Interviewer: What is the target, and where does the binder sit?

Designer: It is an 8-oxo-dGTP diphosphatase from the Terrabacteria group. An 82-residue minibinder is modelled against an exposed loop with acidic and hydrophobic side chains, and against neighbouring parts of the surface. All structures and binding changes here are computed predictions, not laboratory measurements.

Interviewer: The target sequence is: MELVSILEVLNAEAARDSVQQLVVGAVVQHDDKVLLLQRPEEDFMGGIFELPSGKVEAGEALDAALIREVKEESGLDVAAIRDYLGSFDYTSGSGKKSRQFNFAVDVAASGPIELQEHDAYTWTALVEEPPVTDAVKNVLSKYRKLRS

The starting binder is: QRPAEPRRLTEAEARRAVEVMRARPGYEEYAEFLARRVASGALPAALRVVRDAESDDPDVLTLVVQRPSGTDPHKPPGIRLN

Backbone model:
Amino acid sequence: MELVSILEVLNAEAARDSVQQLVVGAVVQHDDKVLLLQRPEEDFMGGIFELPSGKVEAGEALDAALIREVKEESGLDVAAIRDYLGSFDYTSGSGKKSRQFNFAVDVAASGPIELQEHDAYTWTALVEEPPVTDAVKNVLSKYRKLRS
Amino acid sequence: QRPAEPRRLTEAEARRAVEVMRARPGYEEYAEFLARRVASGALPAALRVVRDAESDDPDVLTLVVQRPSGTDPHKPPGIRLN
């Protein structure tokens, strides 16, 4: 299924399900490694690692949001959007029903990394994962299956 | 009337939040995270408590997440403690 068709289905499903907040997440891959970002120690779930992710803005397409959020949170430029890796729902800190749509993306270069709101980053081969939530584990598991 | 300022939660309120989250499907990881922070004495500064806006009872409290930067954290939930 082509990217445009996938995005249309995802938007329709979110509207059907009364999702209040669209979120995108990126499995940023380069040289067989994946980028994870560490939440600030003072935050809820502080110290846990997560995907580069962020809210889709009003009137913004999911793919545009994905490219923008990778740039904002890591400083990296997306070269291509690859596989859709599924979604997960959660209730945001402001109480909104939120859905995060996850995609594998390529970047042209692995650095320099410029962090905005995270304490640290790591490029991992996924042989040994840093602490992540179960939702992120599921996304990474799907990513690994597609690569094998 | 003057809106209540979010304040840091007490250890007792954190333990209550753990109980509430453990009772909700999909909140188990949040409960476990907070339980570990209670045990270590390192409660996250971003966790705050406010009077519940939907209740007339002043003893009904809500746990909210308020980042120091003021940005809306898109992941952790707000939960009612009582």

Is lysine in place of the binder's Arg37 harmful or helpful?

Designer: Harmful, the prediction says. From the second helix, arginine forms a salt bridge with target Glu41 and hydrogen bonds to the backbones of target Glu41 and Gly46. The lysine variant has no reliable placement. The parent sequence, meaning the best so far, stays.

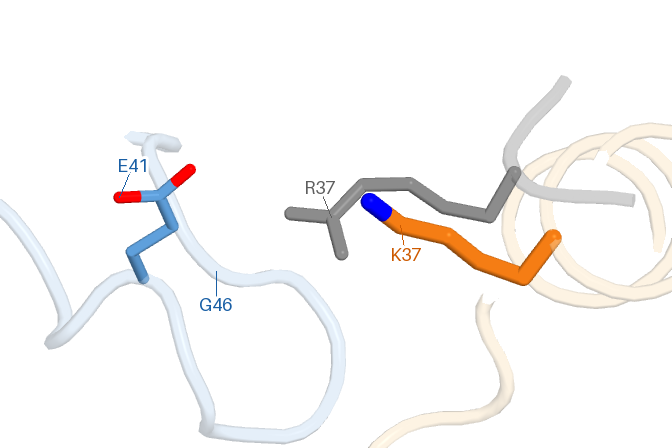
Lysine in place of Arg37, with the old side chain gray, the new one orange, and target Glu41 and Gly46 blue. Only one of the repeated predictions is pictured each time, with dashes for its possible hydrogen bonds; the discussion ignores those that don't recur across predictions.

Interviewer: Is aspartate in place of binder Lys75 a gain or a loss?

Designer: A predicted gain, and it enters the parent sequence. This loop lysine only grazes the target from Tyr90 to Gly93. Aspartate makes a backbone-to-backbone hydrogen bond with target Gly93, while binder Asp72 gains a salt bridge to target Arg39, despite nearing the target's like-charged Glu50. The loop may simply settle better.

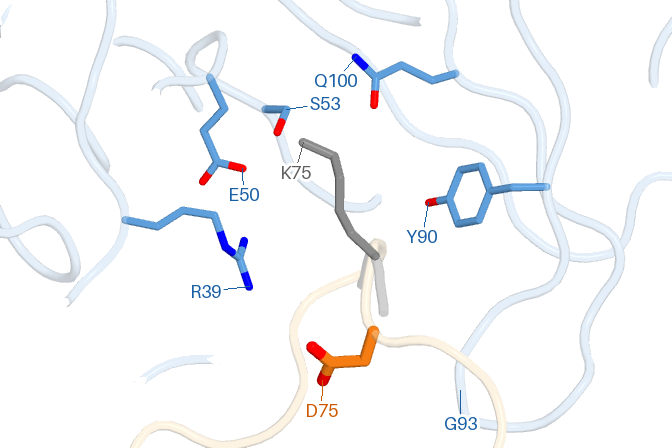
Aspartate in place of Lys75, with target Arg39, Glu50, Tyr90 and Gly93.

Interviewer: My colleague expects phenylalanine in place of binder Leu47 to weaken binding. Does it?

Designer: Yes, greatly, in the prediction. Leucine, on the first strand, rests against target Phe44. The variant finds no dependable pose, perhaps because the ring is too bulky there.

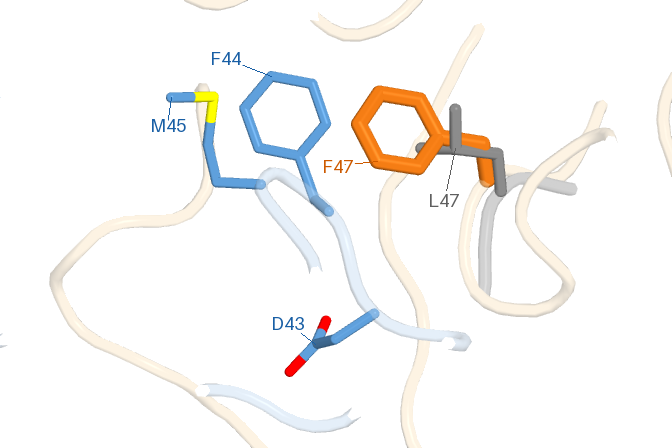
Phenylalanine in place of Leu47, overlaid on the earlier pose, with target Asp43, Phe44 and Met45.

Interviewer: With Asp75 in the binder, does lysine in place of Arg37 help or harm?

Designer: It harms predicted binding. Lysine keeps the salt bridge to target Glu41 but loses the hydrogen bonds to the target backbone. Charge alone seems insufficient without arginine's broad, hydrogen-bonding guanidinium group.

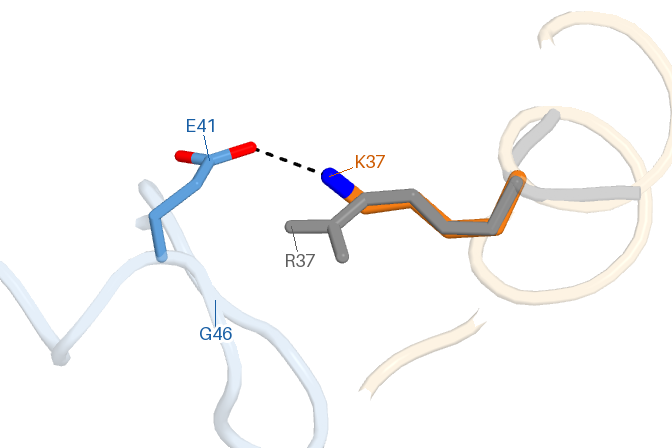
Lysine in place of Arg37, with target Glu41 and Gly46.

Interviewer: Is serine in place of binder Arg37 a gain or a loss?

Designer: A large computed loss, with no trustworthy pose. Serine is uncharged and probably too short to reach target Glu41 and Gly46.

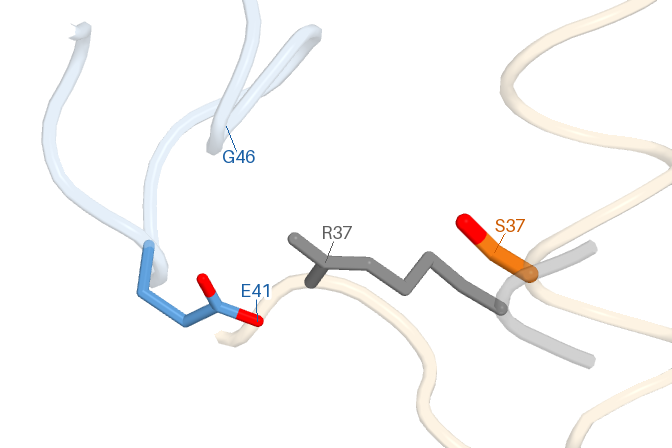
Serine in place of Arg37, with target Glu41 and Gly46.

Interviewer: Is binding predicted to be poorer with proline in place of binder Arg67?

Designer: Yes, far poorer. This loop arginine lies against target Asp43 and forms a salt bridge with it, despite the target's positive Arg39 nearby. Proline removes the charge and constrains the backbone, and either could explain why the variant cannot be placed reliably.

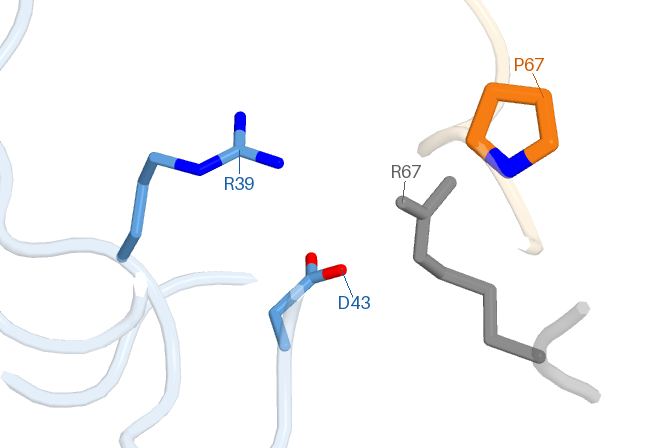
Proline in place of Arg67, overlaid on the earlier pose, with target Arg39 and Asp43.

Interviewer: Is leucine in place of binder Tyr30 harmful or helpful?

Designer: Very harmful, as modelled. Tyrosine, on the second helix, covers target Phe44 and Met45. The leucine variant's position is uncertain, so its contacts offer no explanation.

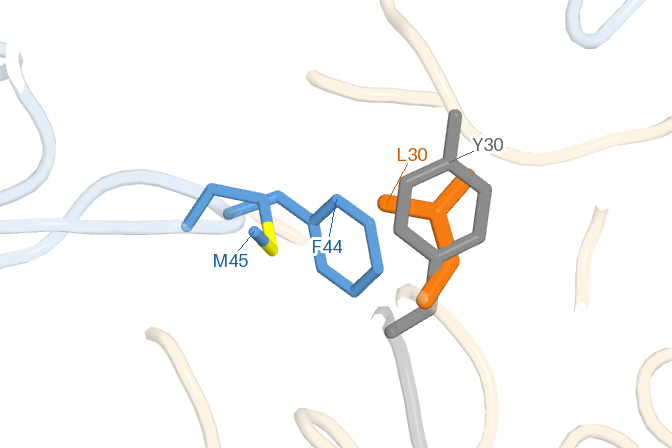
Leucine in place of Tyr30, with target Phe44 and Met45.

Interviewer: Does the binder gain or lose with asparagine in place of Asp72 and phenylalanine in place of Pro76?

Designer: It loses, by prediction. In this loop, asparagine gives up the salt bridge to target Arg39 and finds no stable partner. Phenylalanine keeps proline's contact with target Phe44 and adds a backbone hydrogen bond to target Gly93, but the binder shifts and its Pro77 leaves target Thr91. The trial cannot separate the two mutations.

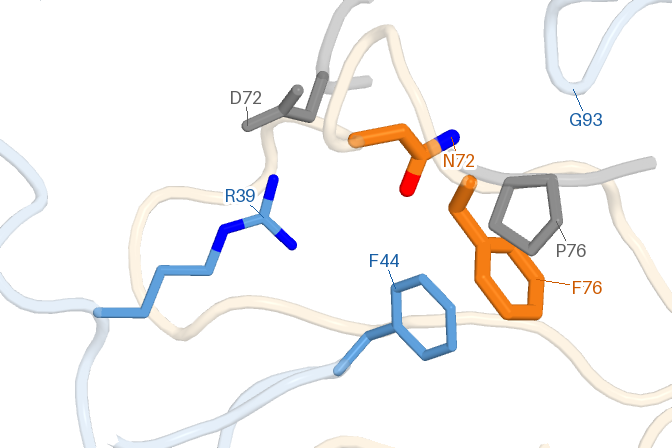
Asparagine in place of Asp72 and phenylalanine in place of Pro76, with target Arg39, Phe44 and Gly93.

Interviewer: My colleague expects a weaker binder with glutamine in place of Glu29 and proline in place of Arg37. Is that so?

Designer: Yes, it is predicted to be much weaker, with no convincing pose. In the parent sequence, Glu29 touches target Thr133 and Asp134 and hydrogen bonds to the latter's backbone. Proline removes arginine's bonding groups and may distort the second helix, but neither mutation can be blamed alone.

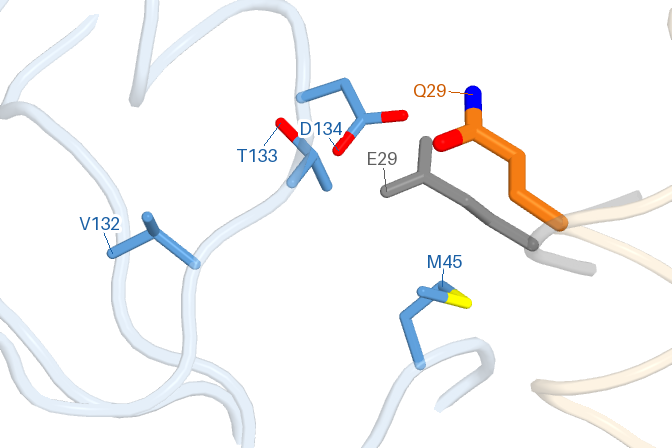
Glutamine in place of Glu29, overlaid on the earlier pose, with target Met45, Thr133 and Asp134.

Interviewer: Is tryptophan in place of binder Phe33 harmful or helpful?

Designer: Very helpful, the prediction says, and it is carried forward. Phenylalanine, on the second helix, contacts target Phe44, Met45 and Gly46. Tryptophan keeps these, reaches target Asp43 and hydrogen bonds to the Gly46 backbone. Its larger ring and NH donor seem to suit a loop offering both hydrophobic surface and exposed backbone. Binder Pro44 and Ala45 also gain contacts with target Glu42.

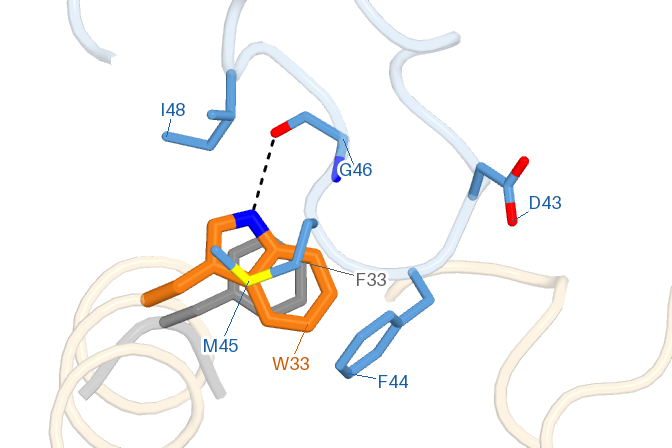
Tryptophan in place of Phe33, with target Asp43, Phe44, Met45 and Gly46.

Interviewer: Is tyrosine in place of binder Asp72 a gain or a loss?

Designer: A computed loss. Tyrosine leans on target Arg39 and Glu117 and hydrogen bonds to the latter's backbone, while binder Pro73 meets target Val23. Apparently none of this repays the lost salt bridge with Arg39.

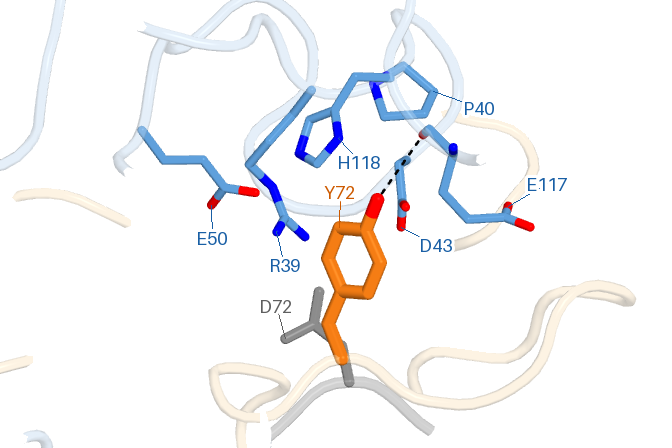
Tyrosine in place of Asp72, with target Arg39, Asp43 and Glu117.

Interviewer: My colleague expects a weaker binder with isoleucine in place of Tyr30 and proline in place of Gly78. Is that so?

Designer: No, predicted binding is stronger, and both join the parent sequence. Isoleucine keeps target Phe44 but releases Met45. Binder Trp33 trades target Asp43 for Ile48, and binder Pro73 leaves target Gly54. Proline, like glycine, only brushes target Gly93, though it may stiffen its loop. Neither mutation is isolated, and the earlier leucine sits beside Phe33 rather than Trp33, so that comparison is indirect.

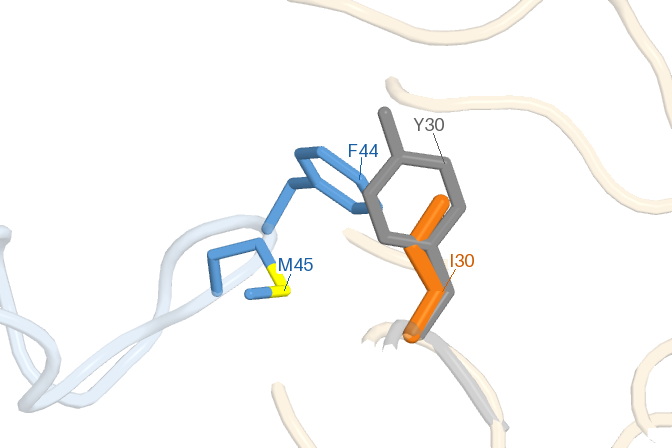
Isoleucine in place of Tyr30, with target Phe44 and Met45.

Interviewer: Does tryptophan in place of binder Pro76 help or harm?

Designer: It harms modelled binding severely. Both residues touch target Phe44, but binder Asp72, Pro73 and Pro77 lose their contacts with target Arg39, Lys55 and Ser92, respectively. Proline's rigid ring probably shapes the loop for its neighbours.

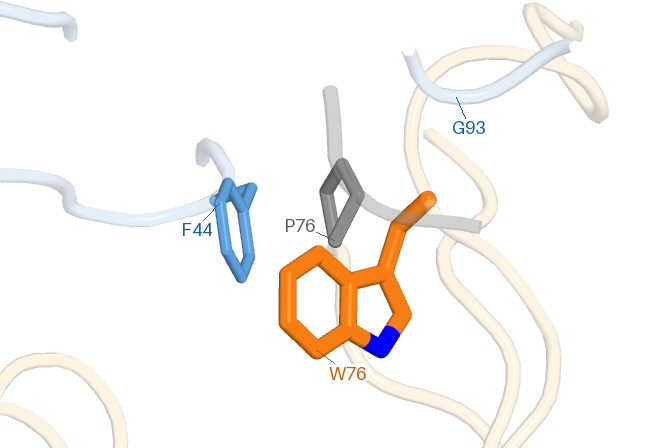
Tryptophan in place of Pro76, with target Phe44 and Gly93.

Interviewer: Does the binder gain or lose with lysine in place of Asp75 and leucine in place of Pro76?

Designer: It loses heavily, by prediction. Lysine touches target Gly93 without the backbone hydrogen bond, and leucine still meets target Phe44. The pose moves and, despite new contacts elsewhere, binder Ala45 and Ala46 lose their backbone pairing with target Glu42, while binder Pro73 leaves target Lys55. Either mutation could be responsible.

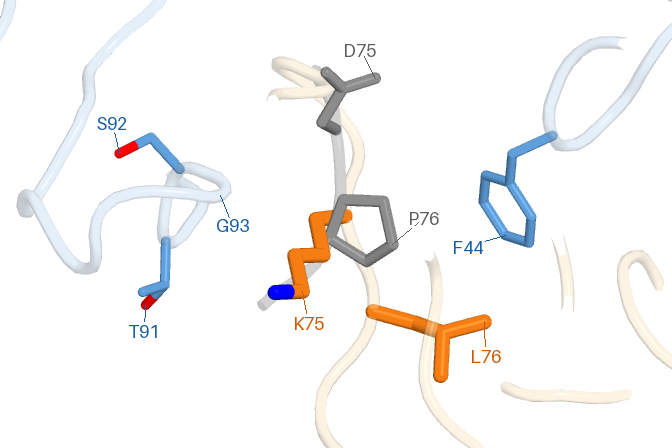
Lysine in place of Asp75 and leucine in place of Pro76, with target Phe44 and Gly93.

Interviewer: Is binding predicted to be poorer with leucine in place of binder Glu29?

Designer: Yes, much poorer. Leucine contacts target Met45 and Thr133 but loses the hydrogen bond to the backbone of target Asp134, and binder Trp33 slips off target Ile48. That bond may outweigh the repulsion between the two acidic side chains.

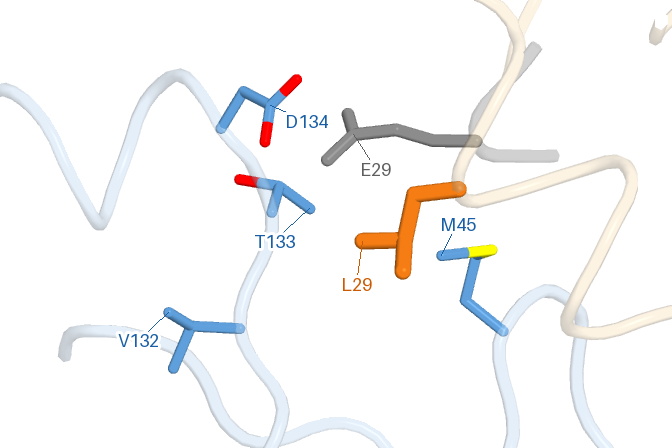
Leucine in place of Glu29, with target Met45, Thr133 and Asp134.

Interviewer: Is aspartate in place of binder Val65 a gain or a loss?

Designer: A large predicted loss. Valine, on the second strand, sits against target Phe44, which aspartate hardly reaches. A charge is probably costly in this hydrophobic cluster.

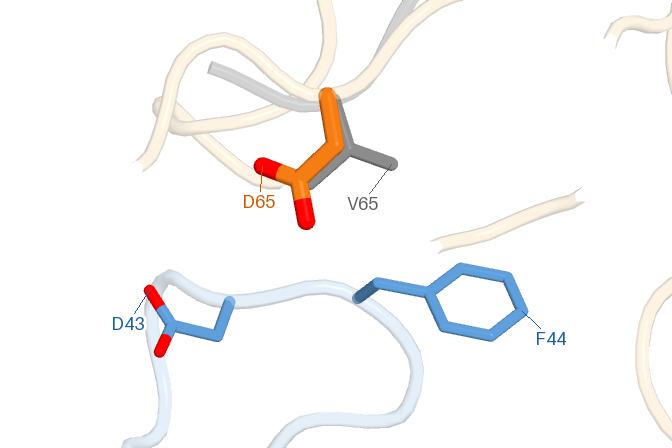
Aspartate in place of Val65, with target Asp43 and Phe44.

Interviewer: Which design ranks highest?

Designer: The one carrying Ile30, Trp33, Asp75 and Pro78, predicted to be far better than the start, with a confidently modelled interface: QRPAEPRRLTEAEARRAVEVMRARPGYEEIAEWLARRVASGALPAALRVVRDAESDDPDVLTLVVQRPSGTDPHDPPPIRLN

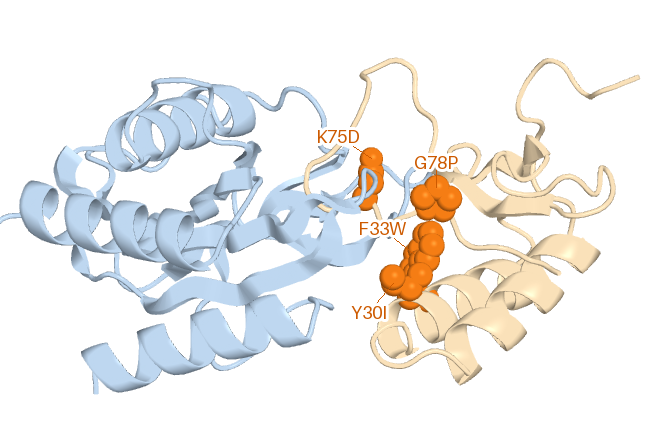
The final complex, with the target pale blue, the binder pale orange and side chains that differ from the start as orange spheres.

Interviewer: What does this target want from a binder?

Designer: The predictions favor compact nonpolar side chains around target Phe44, supplied by binder Ile30, Leu47, Val65 and Pro76, with Trp33 adding broad packing and a hydrogen bond to target Gly46. Around that core, they favor salt bridges from binder Arg37, Arg67 and Asp72 to target Glu41, Asp43 and Arg39, respectively. They also favor hydrogen bonds to the target's backbone: binder Glu29 to Asp134, binder Ala45 and Ala46 to Glu42, and binder Asp75 to Gly93.

In the binder, they argue against an aromatic ring at 47, a negative charge at 65, replacing Pro76, and trading salt bridges or hydrogen bonds for extra packing. At 37, even lysine falls short of arginine.